A methionine on one helix of the target sits at the heart of this site, with side chains from several binder strands gathered around it. The target is an HTH merR-type domain-containing protein from Bradyrhizobium, and the binder is an 81-residue minibinder. Every structure and binding effect here is computed by a predictive model, not measured.

Target sequence: MTSIRFDLEIAEACKTAQVPYEDFVSTVMAGSYPCLPGVAPGSSRRFDDTDLLALYIYGRLLAFGFGALRAGEYACRAHAVLKSQAQAESVSIALTADGGKRVVVEQESSLPPPAKLPEKIQFDIGAIRQLLQRSIEGRTAEPA

Starting design: MSRTERGLKRFREIGATALEVFDFDNDEYIVRLKAEDGGRTKVFAILVPKEEAARVKSKEDALRLLEANPDKLLAIERDLN

In silico complex, binder last:
């Protein structure tokens, strides 16, 4: 089994995750992307596997019409969940019965099913990982 | 006077509560000021080369940088909830 661990600079991360660089810059400038990877002094900012998953989700939320604040917030809640539950098969953004919003981890598990939620946007984490892997492989296999 | 210039003037009057200067890309830095005004958060930010960011040592330096570049900055106002 070939498993590629991502370790990308920000421009390459945006290309891999299909996020317009200028949209992401604007979101970060606004302070609306709280899970931006840290950087040690003298080093460049690097995106790992979980960072790329969150970045992809952010880009898709923008494409669904979410504003930058909400897209960044929800993507970074997904980041926190995925960091703590690396084997999660899916992540969802759902409305609660009282009209609130939360990021819900859905995974192959024996846990009791959650209460029904009227609406959700589901992200298949396994499929996203494969998409990201093909994206980086396609760029390294296609010289200028 | 543009809305951006009026916003910066108001920002100077109320005073920033936070200044952040950090790298975004290898050669470009974000300079960001935040203030709170009547239950709202005001944010002004700019992306500048490392050399310009290195000259920002205070909130006043950051505000002058923003004022000199009204067509390059990002301005946001939000409720505090």
């Amino acid at each position: 089994m070939t498993s590629i661990r991502f370790d990308l600079e920000i421009a390459e991360a945006c290309k891999t995750a299909q996020v317009p660089y200028e949209d992401f810059v604007s979101t970060v400038m606004a302070g609306s992307y709280p899970c931006l990877p840290g950087v040690a002094p003298g080093s460049s900012r690097r995106f790992d596997d979980t960072d790329l998953l969150a970045l992809y989700i952010y880009g898709r939320l923008l494409a669904f019409g979410f504003g930058a604040l909400r897209a960044g917030e929800y993507a970074c809640r997904a980041h926190a969940v995925l960091k703590s539950q690396a084997q999660a098969e899916s992540v969802s953004i759902a409305l609660t019965a009282d009209g609130g919003k939360r990021v819900v981890v859905e995974q192959e598990s024996s846990l009791p099913p959650p209460a029904k939620l009227p609406e959700k946007i589901q992200f298949d984490i396994g499929a996203i990982r494969q998409l990201l892997q093909r994206s980086i492989e396609g760029r390294t296999a296609e010289p200028a | 006077m543009s809305r951006t210039e009026r916003g910066l003037k108001r920002f100077r009057e109320i005073g920033a509560t936070a200044l952040e200067v950090f790298d975004f890309d290898n050669d470009e830095y974000i300079v960001r000021l935040k203030a709170e005004d009547g239950g709202r958060t005001k944010v002004f930010a700019i992306l500048v080369p490392k050399e310009e960011a290195a000259r920002v040592k205070s909130k006043e330096d950051a505000l002058r940088l923003l004022e000199a570049n009204p067509d390059k900055l990002l301005a946001i106002e939000r409720d505090l909830n």

That methionine is Met29, and the binder's Ile30, Ala45, Leu47 and Leu74 rest against it. The binder's first strand reaches across to target Ile10 and Arg45. Each trial modifies the working design, meaning the best so far, and is judged against it.

## Trial 1: F22D and D25M

On the first strand, Phe22 rests against target Val28, and Asp25 hydrogen-bonds to target Tyr21. The binder is altered by F22D and D25M. Its predicted grip is thereby greatly loosened, and no reliable bound arrangement emerges. Putting a charge beside a valine and removing a hydrogen bond could both hurt, but their effects can't be separated.

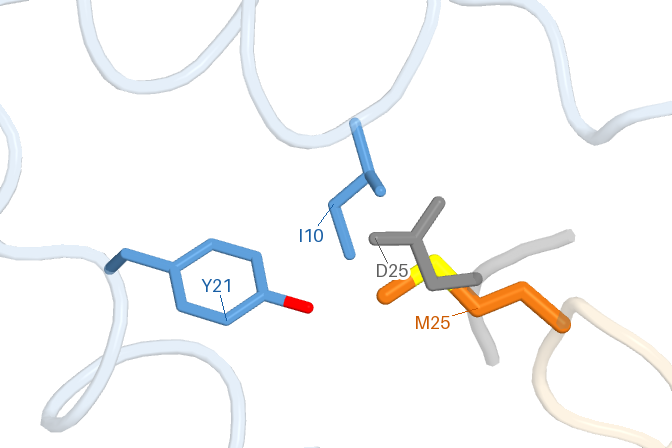
D25M near target Ile10 and Tyr21, with the old side chain gray, the new one orange and target residues blue. Only one of the repeated predictions is pictured each time, with dashes for its possible hydrogen bonds; the description keeps to bonds found in a majority of the models.

## Trial 2: D23E

Binder Asp23 makes a salt bridge and a backbone hydrogen bond with target Arg45. What D23E produces is tighter predicted binding, and it enters the working design.

Glu23 gives up the salt bridge but keeps the backbone bond, lies against target Pro41 and hydrogen-bonds to the backbone of target Gly42. Binder Phe24, Asp25 and Asn26 gain hydrogen bonds to the same loop, while binder Phe22 and Phe24 lose some packing. The extra methylene seems to let the strand settle along the loop.

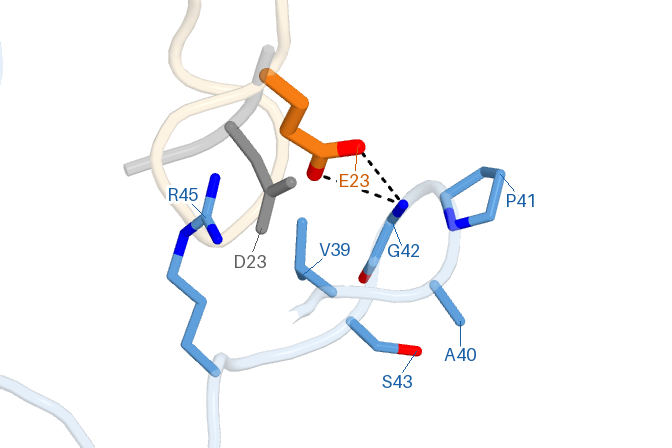
D23E beside target Pro41, Gly42, Ser43 and Arg45.

## Trial 3: R32P

Arg32, on the second strand, hydrogen-bonds to the backbone of target Val28 and Met29 and touches Ala30. If you make R32P, predicted binding goes down sharply, and the model can't place the binder with confidence. Proline cannot donate those hydrogen bonds, and it probably distorts the strand too.

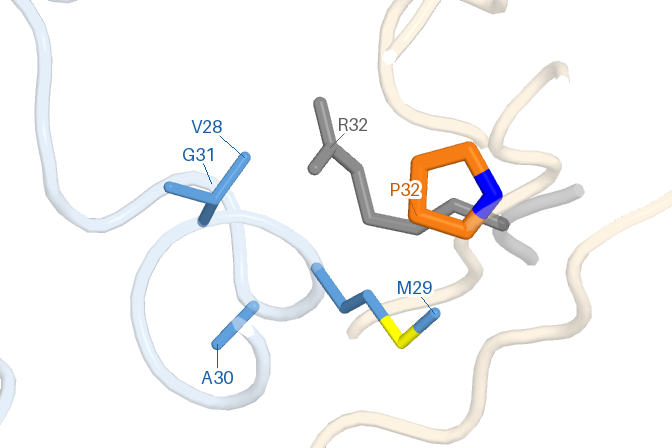
R32P beside target Val28, Met29, Ala30 and Gly31.

## Trial 4: D25L

Binder Asp25 now touches target Ile10 and Ser44 and hydrogen-bonds to the backbone of Arg45. Given D25L, the binder is expected to bind far worse. No dependable complex is found. Leucine might suit Ile10, but its side chain offers the loop backbone no polar partner, which may be the greater need.

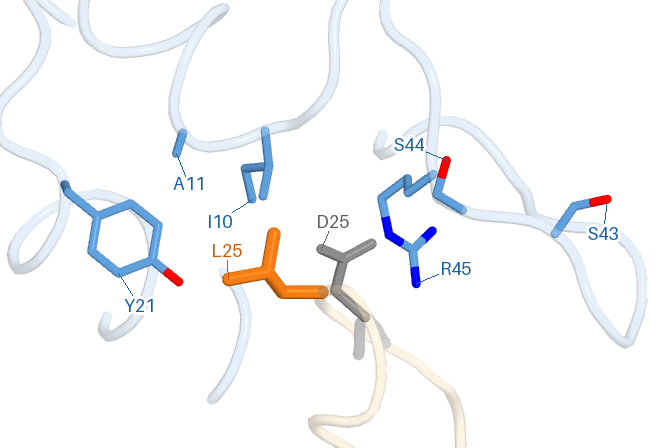
D25L near target Ile10, Tyr21, Ser44 and Arg45.

## Trial 5: I76L

Ile76, on the fourth strand, sits against target Ala30. Predicted binding with I76L worsens. Leucine still touches Ala30, while elsewhere binder Asn26 loses a hydrogen bond to target Ser44. The local contacts don't explain the decline.

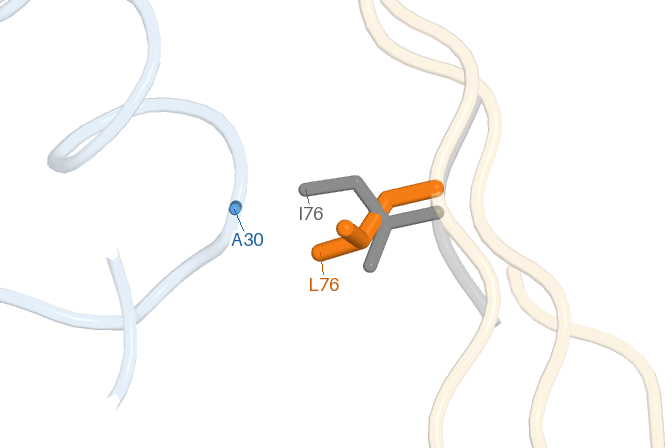
I76L beside target Ala30.

## Trial 6: F24R

Binder Phe24 nestles among target Ile10, Val25 and Val28, and its backbone hydrogen-bonds to Arg45. The binder is altered by F24R, and its modelled grip is loosened severely. No convincing docked structure remains, probably because a charged side chain is a poor substitute for an aromatic ring on this hydrophobic patch.

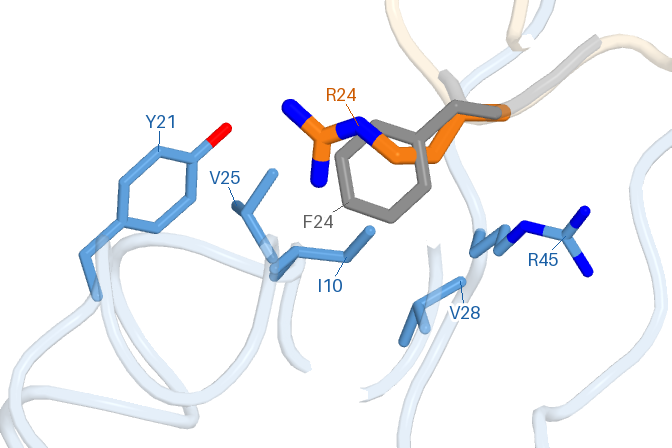
F24R laid onto the earlier design's pose, near target Ile10, Val25, Val28 and Arg45.

## Trial 7: E23L and L74F

Binder Glu23 engages target Pro41, Gly42 and Arg45, while Leu74, on the fourth strand, covers target Ser26, Met29 and Ala30. What E23L and L74F produce together is much weaker predicted binding.

Leu23 touches target Val39 and Pro41 and keeps the backbone bond to Arg45, but loses the Gly42 bond. Phe74 trades target Ala30 for Val25, and binder Ile30 loses touch with target Val28. The missing hydrogen bond, the bulkier ring or both could be responsible.

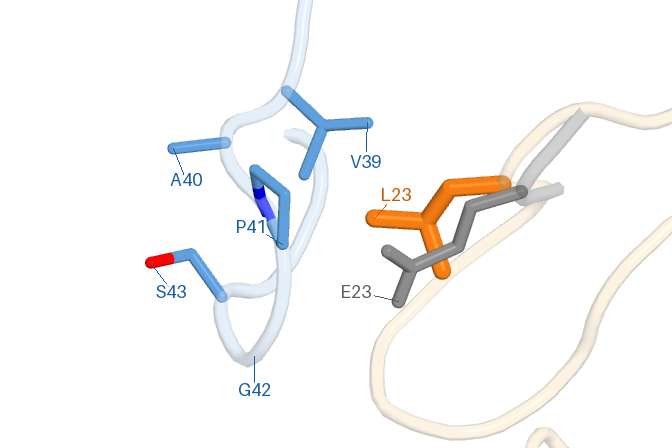
E23L along the target loop from Val39 to Ser43.

## Trial 8: F24Q and N81I

Binder Phe24 occupies the patch formed by target Ile10, Val25 and Val28, whereas the terminal Asn81 has no lasting target contact. If you make F24Q and N81I, computed binding drops steeply, leaving the binder's placement uncertain. Losing the ring is the likelier cause, given what F24R does alone, though N81I may contribute.

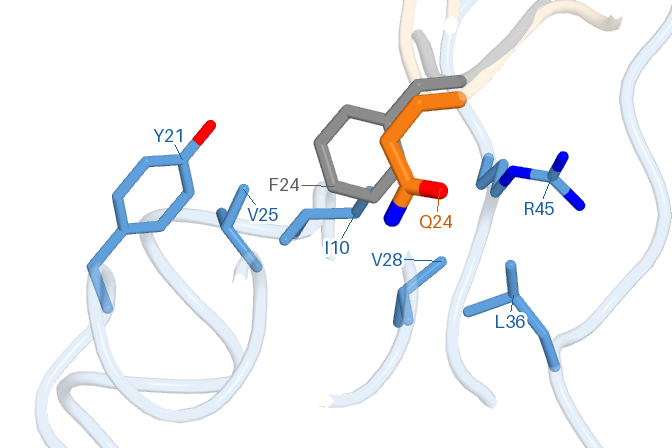
F24Q laid onto the earlier design's pose, near target Ile10, Val25, Val28 and Leu36.

## Trial 9: D25E and L73V

Binder Asp25 contacts target Ile10, Ser44 and the backbone of Arg45. Leu73 lies in a binder loop with no consistent target contact. Given D25E and L73V, the binder is predicted to bind far better, and both substitutions are carried forward.

Glu25 keeps the same partners, and Val73 picks up none. Binder Asn26 now hydrogen-bonds to the backbone of target Ser44, replacing its earlier bond to that residue. The longer acid may fit the loop more comfortably, but these small shifts don't fully explain so large a gain, and neither substitution is tested alone.

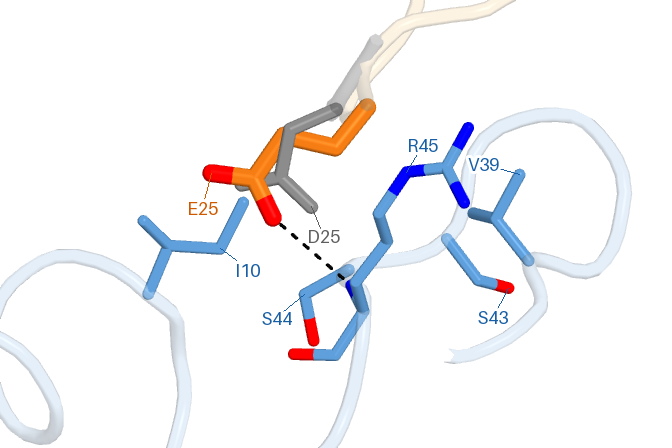
D25E near target Ile10, Ser43, Ser44 and Arg45.

## Trial 10: E25F

Binder Glu25 lies against target Ile10 and Ser44 while bonding to the Arg45 backbone. Modelled binding with E25F worsens greatly, and no trustworthy complex results. As with leucine here, the likely problem is a hydrophobic side chain that cannot make the hydrogen bond. The ring may also crowd the loop.

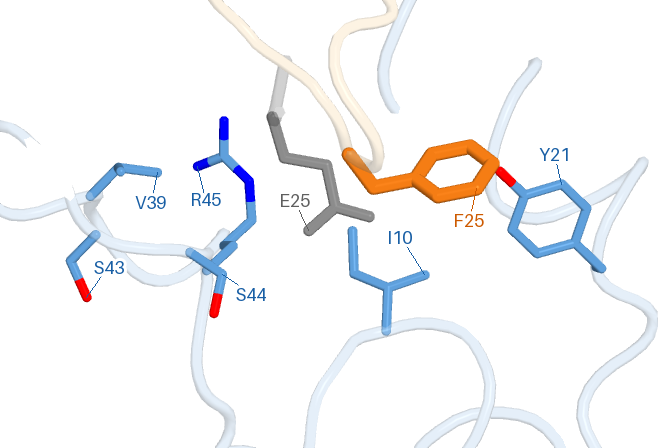
E25F near target Ile10, Tyr21, Ser44 and Arg45.

## Trial 11: T41E and I76A

Thr41, on the third strand, has no persistent target contact, and binder Ile76 touches target Ala30. The binder is altered by T41E and I76A. Its predicted grip is thereby tightened, so both join the working design.

Glu41 gains no stable contact, Ala76 only grazes Ala30, and binder Arg78 loses hydrogen bonds to target Ser32 and the Ala30 backbone. The contacts don't account for the improvement, though they suggest that position 76 can do without a large side chain.

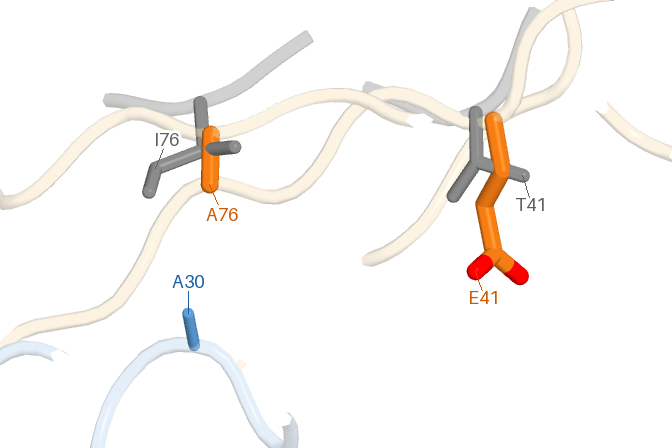
I76A and T41E, with target Ala30.

## Trial 12: E23D

Binder Glu23 reaches target Pro41 and Gly42 and has a backbone bond to Arg45. What E23D produces is far weaker computed binding.

Asp23 retains only the backbone bond. Binder Glu25 also loses its hold on target Ser44 and Arg45, and binder Asn26 loses its backbone pairing with target Ser43. This mirrors trial 2: since the charge is unchanged, side-chain reach appears to be what keeps this stretch seated.

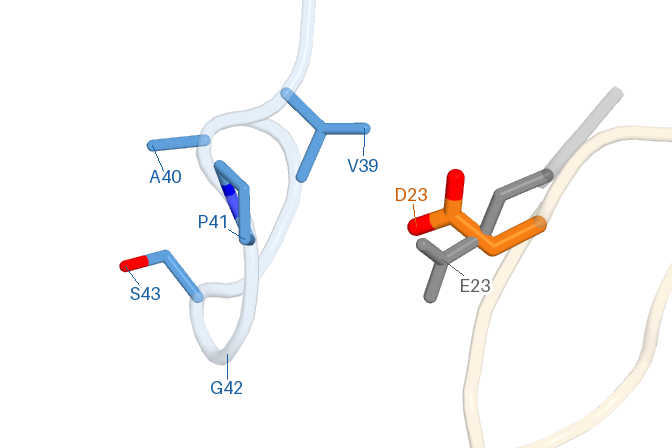
E23D along the target loop from Val39 to Ser43.

## Trial 13: L47A and L74I

Leu47, on the third strand, meets target Met29, and binder Leu74 spans target Ser26, Met29 and Ala30. If you make L47A and L74I, predicted binding goes down. Ala47 still touches Met29, and Ile74 keeps Ser26 and Met29 but misses Ala30. Thinner coverage of the helix is a plausible reason, and either substitution could contribute.

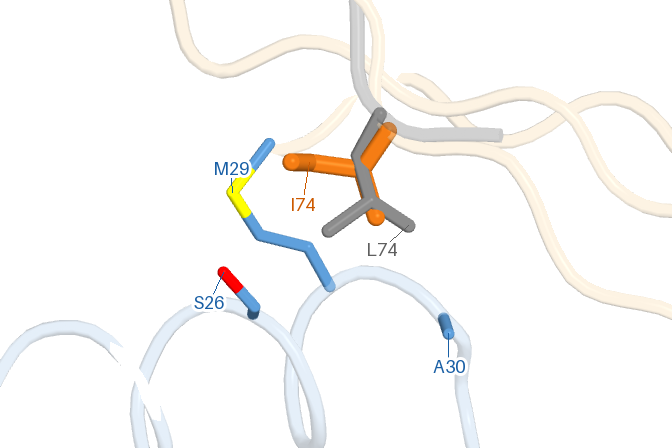
L74I beside target Ser26, Met29 and Ala30.

## Trial 14: R32K and L74A

Binder Arg32 bonds to the backbone of target Val28 and Met29, and binder Leu74 leans on the same helix. Given R32K and L74A, the binder is expected to bind much worse. The model finds no clear way to seat it. Lysine keeps the charge but lacks arginine's broad hydrogen-bonding head, and alanine removes most of leucine's surface, so either loss might matter.

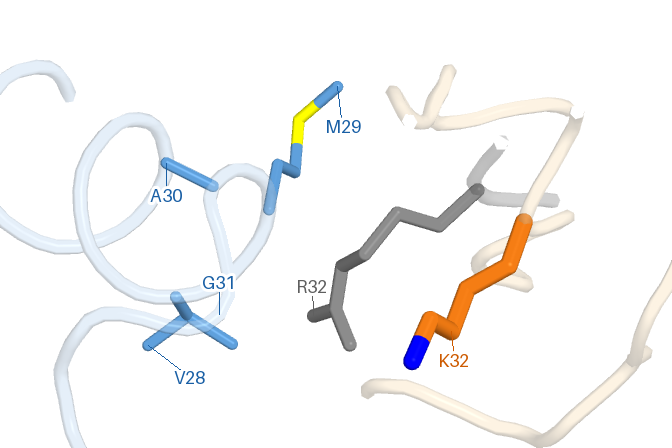
R32K beside target Val28, Met29, Ala30 and Gly31.

## Trial 15: E25D and L74M

Binder Glu25 contacts target Ile10, Ser44 and Arg45, and binder Leu74 contacts target Ser26, Met29 and Ala30. Predicted binding with E25D and L74M worsens.

Asp25 keeps the same partners, but Met74 misses Ser26, and binder Arg32 slips off Ala30. Binder Asn26 exchanges its packing on Ser44 and its bond to that backbone for its earlier hydrogen bond. This reverses the shift in trial 9 and fits a preference for glutamate, although L74M clouds the comparison.

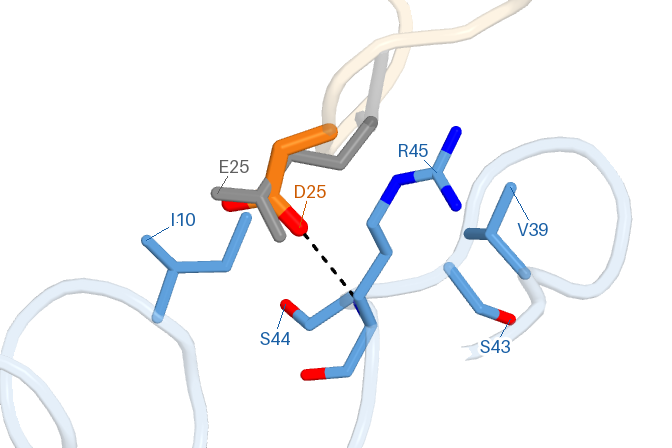
E25D near target Ile10, Ser43, Ser44 and Arg45.

## Trial 16: I30P and L74M

Ile30, on the second strand, presses against target Met29, as does binder Leu74. The binder is altered by I30P and L74M, and its computed grip is loosened drastically, with no credible bound structure. Met74 still allowed a complex in trial 15, so suspicion falls mainly on proline, which lacks the backbone NH used in strand pairing.

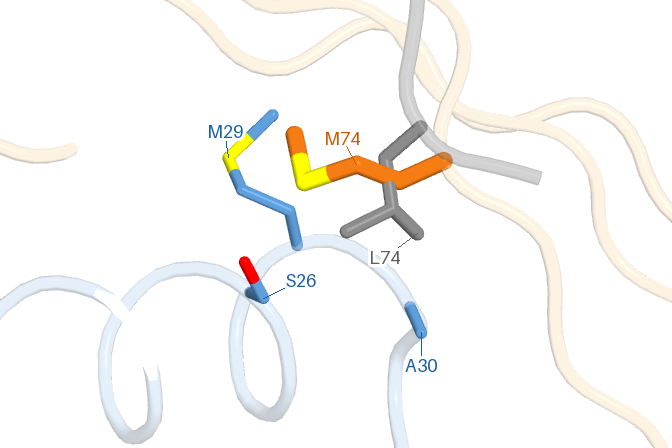
L74M beside target Ser26, Met29 and Ala30.

## The resulting design

The best design overall comes from trial 11. It carries D23E, D25E, T41E, L73V and I76A, has a confidently modelled interface, and is predicted to bind far better than the start.

Final sequence: MSRTERGLKRFREIGATALEVFEFENDEYIVRLKAEDGGREKVFAILVPKEEAARVKSKEDALRLLEANPDKVLAAERDLN

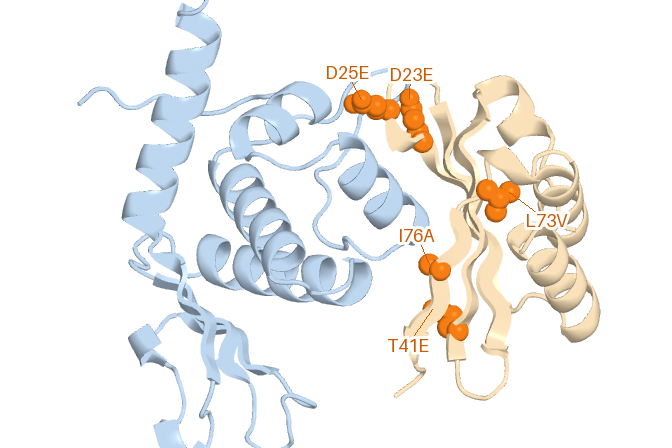
The final complex, with the target pale blue, the binder pale orange and side chains that differ from the start as orange spheres.

## What this target wants

The predictions favor a binder strand that follows the target loop from Pro41 to Arg45, hydrogen-bonding to its backbone. Binder position 23 does best with glutamate's reach and polar tip. Position 24 favors phenylalanine against target Ile10, Val25 and Val28. Position 25 favors an acid, probably glutamate, and Asn26 continues the bonding to target Ser43 and Ser44.

At the target helix, the predictions favor keeping binder Arg32 on the backbone of Val28 and Met29, with hydrophobic cover for Met29 from binder Ile30, Ala45, Leu47 and Leu74. Every replacement of Leu74 fares worse, though always alongside another substitution. Position 76 can be as small as alanine, at least together with Glu41.

On these predictions, avoid proline in the contacting strands, aspartate at 23, polar or charged residues at 24, and hydrophobic residues at 25. Treat even conservative swaps carefully along the loop, where a single methylene can change how the neighboring residues sit.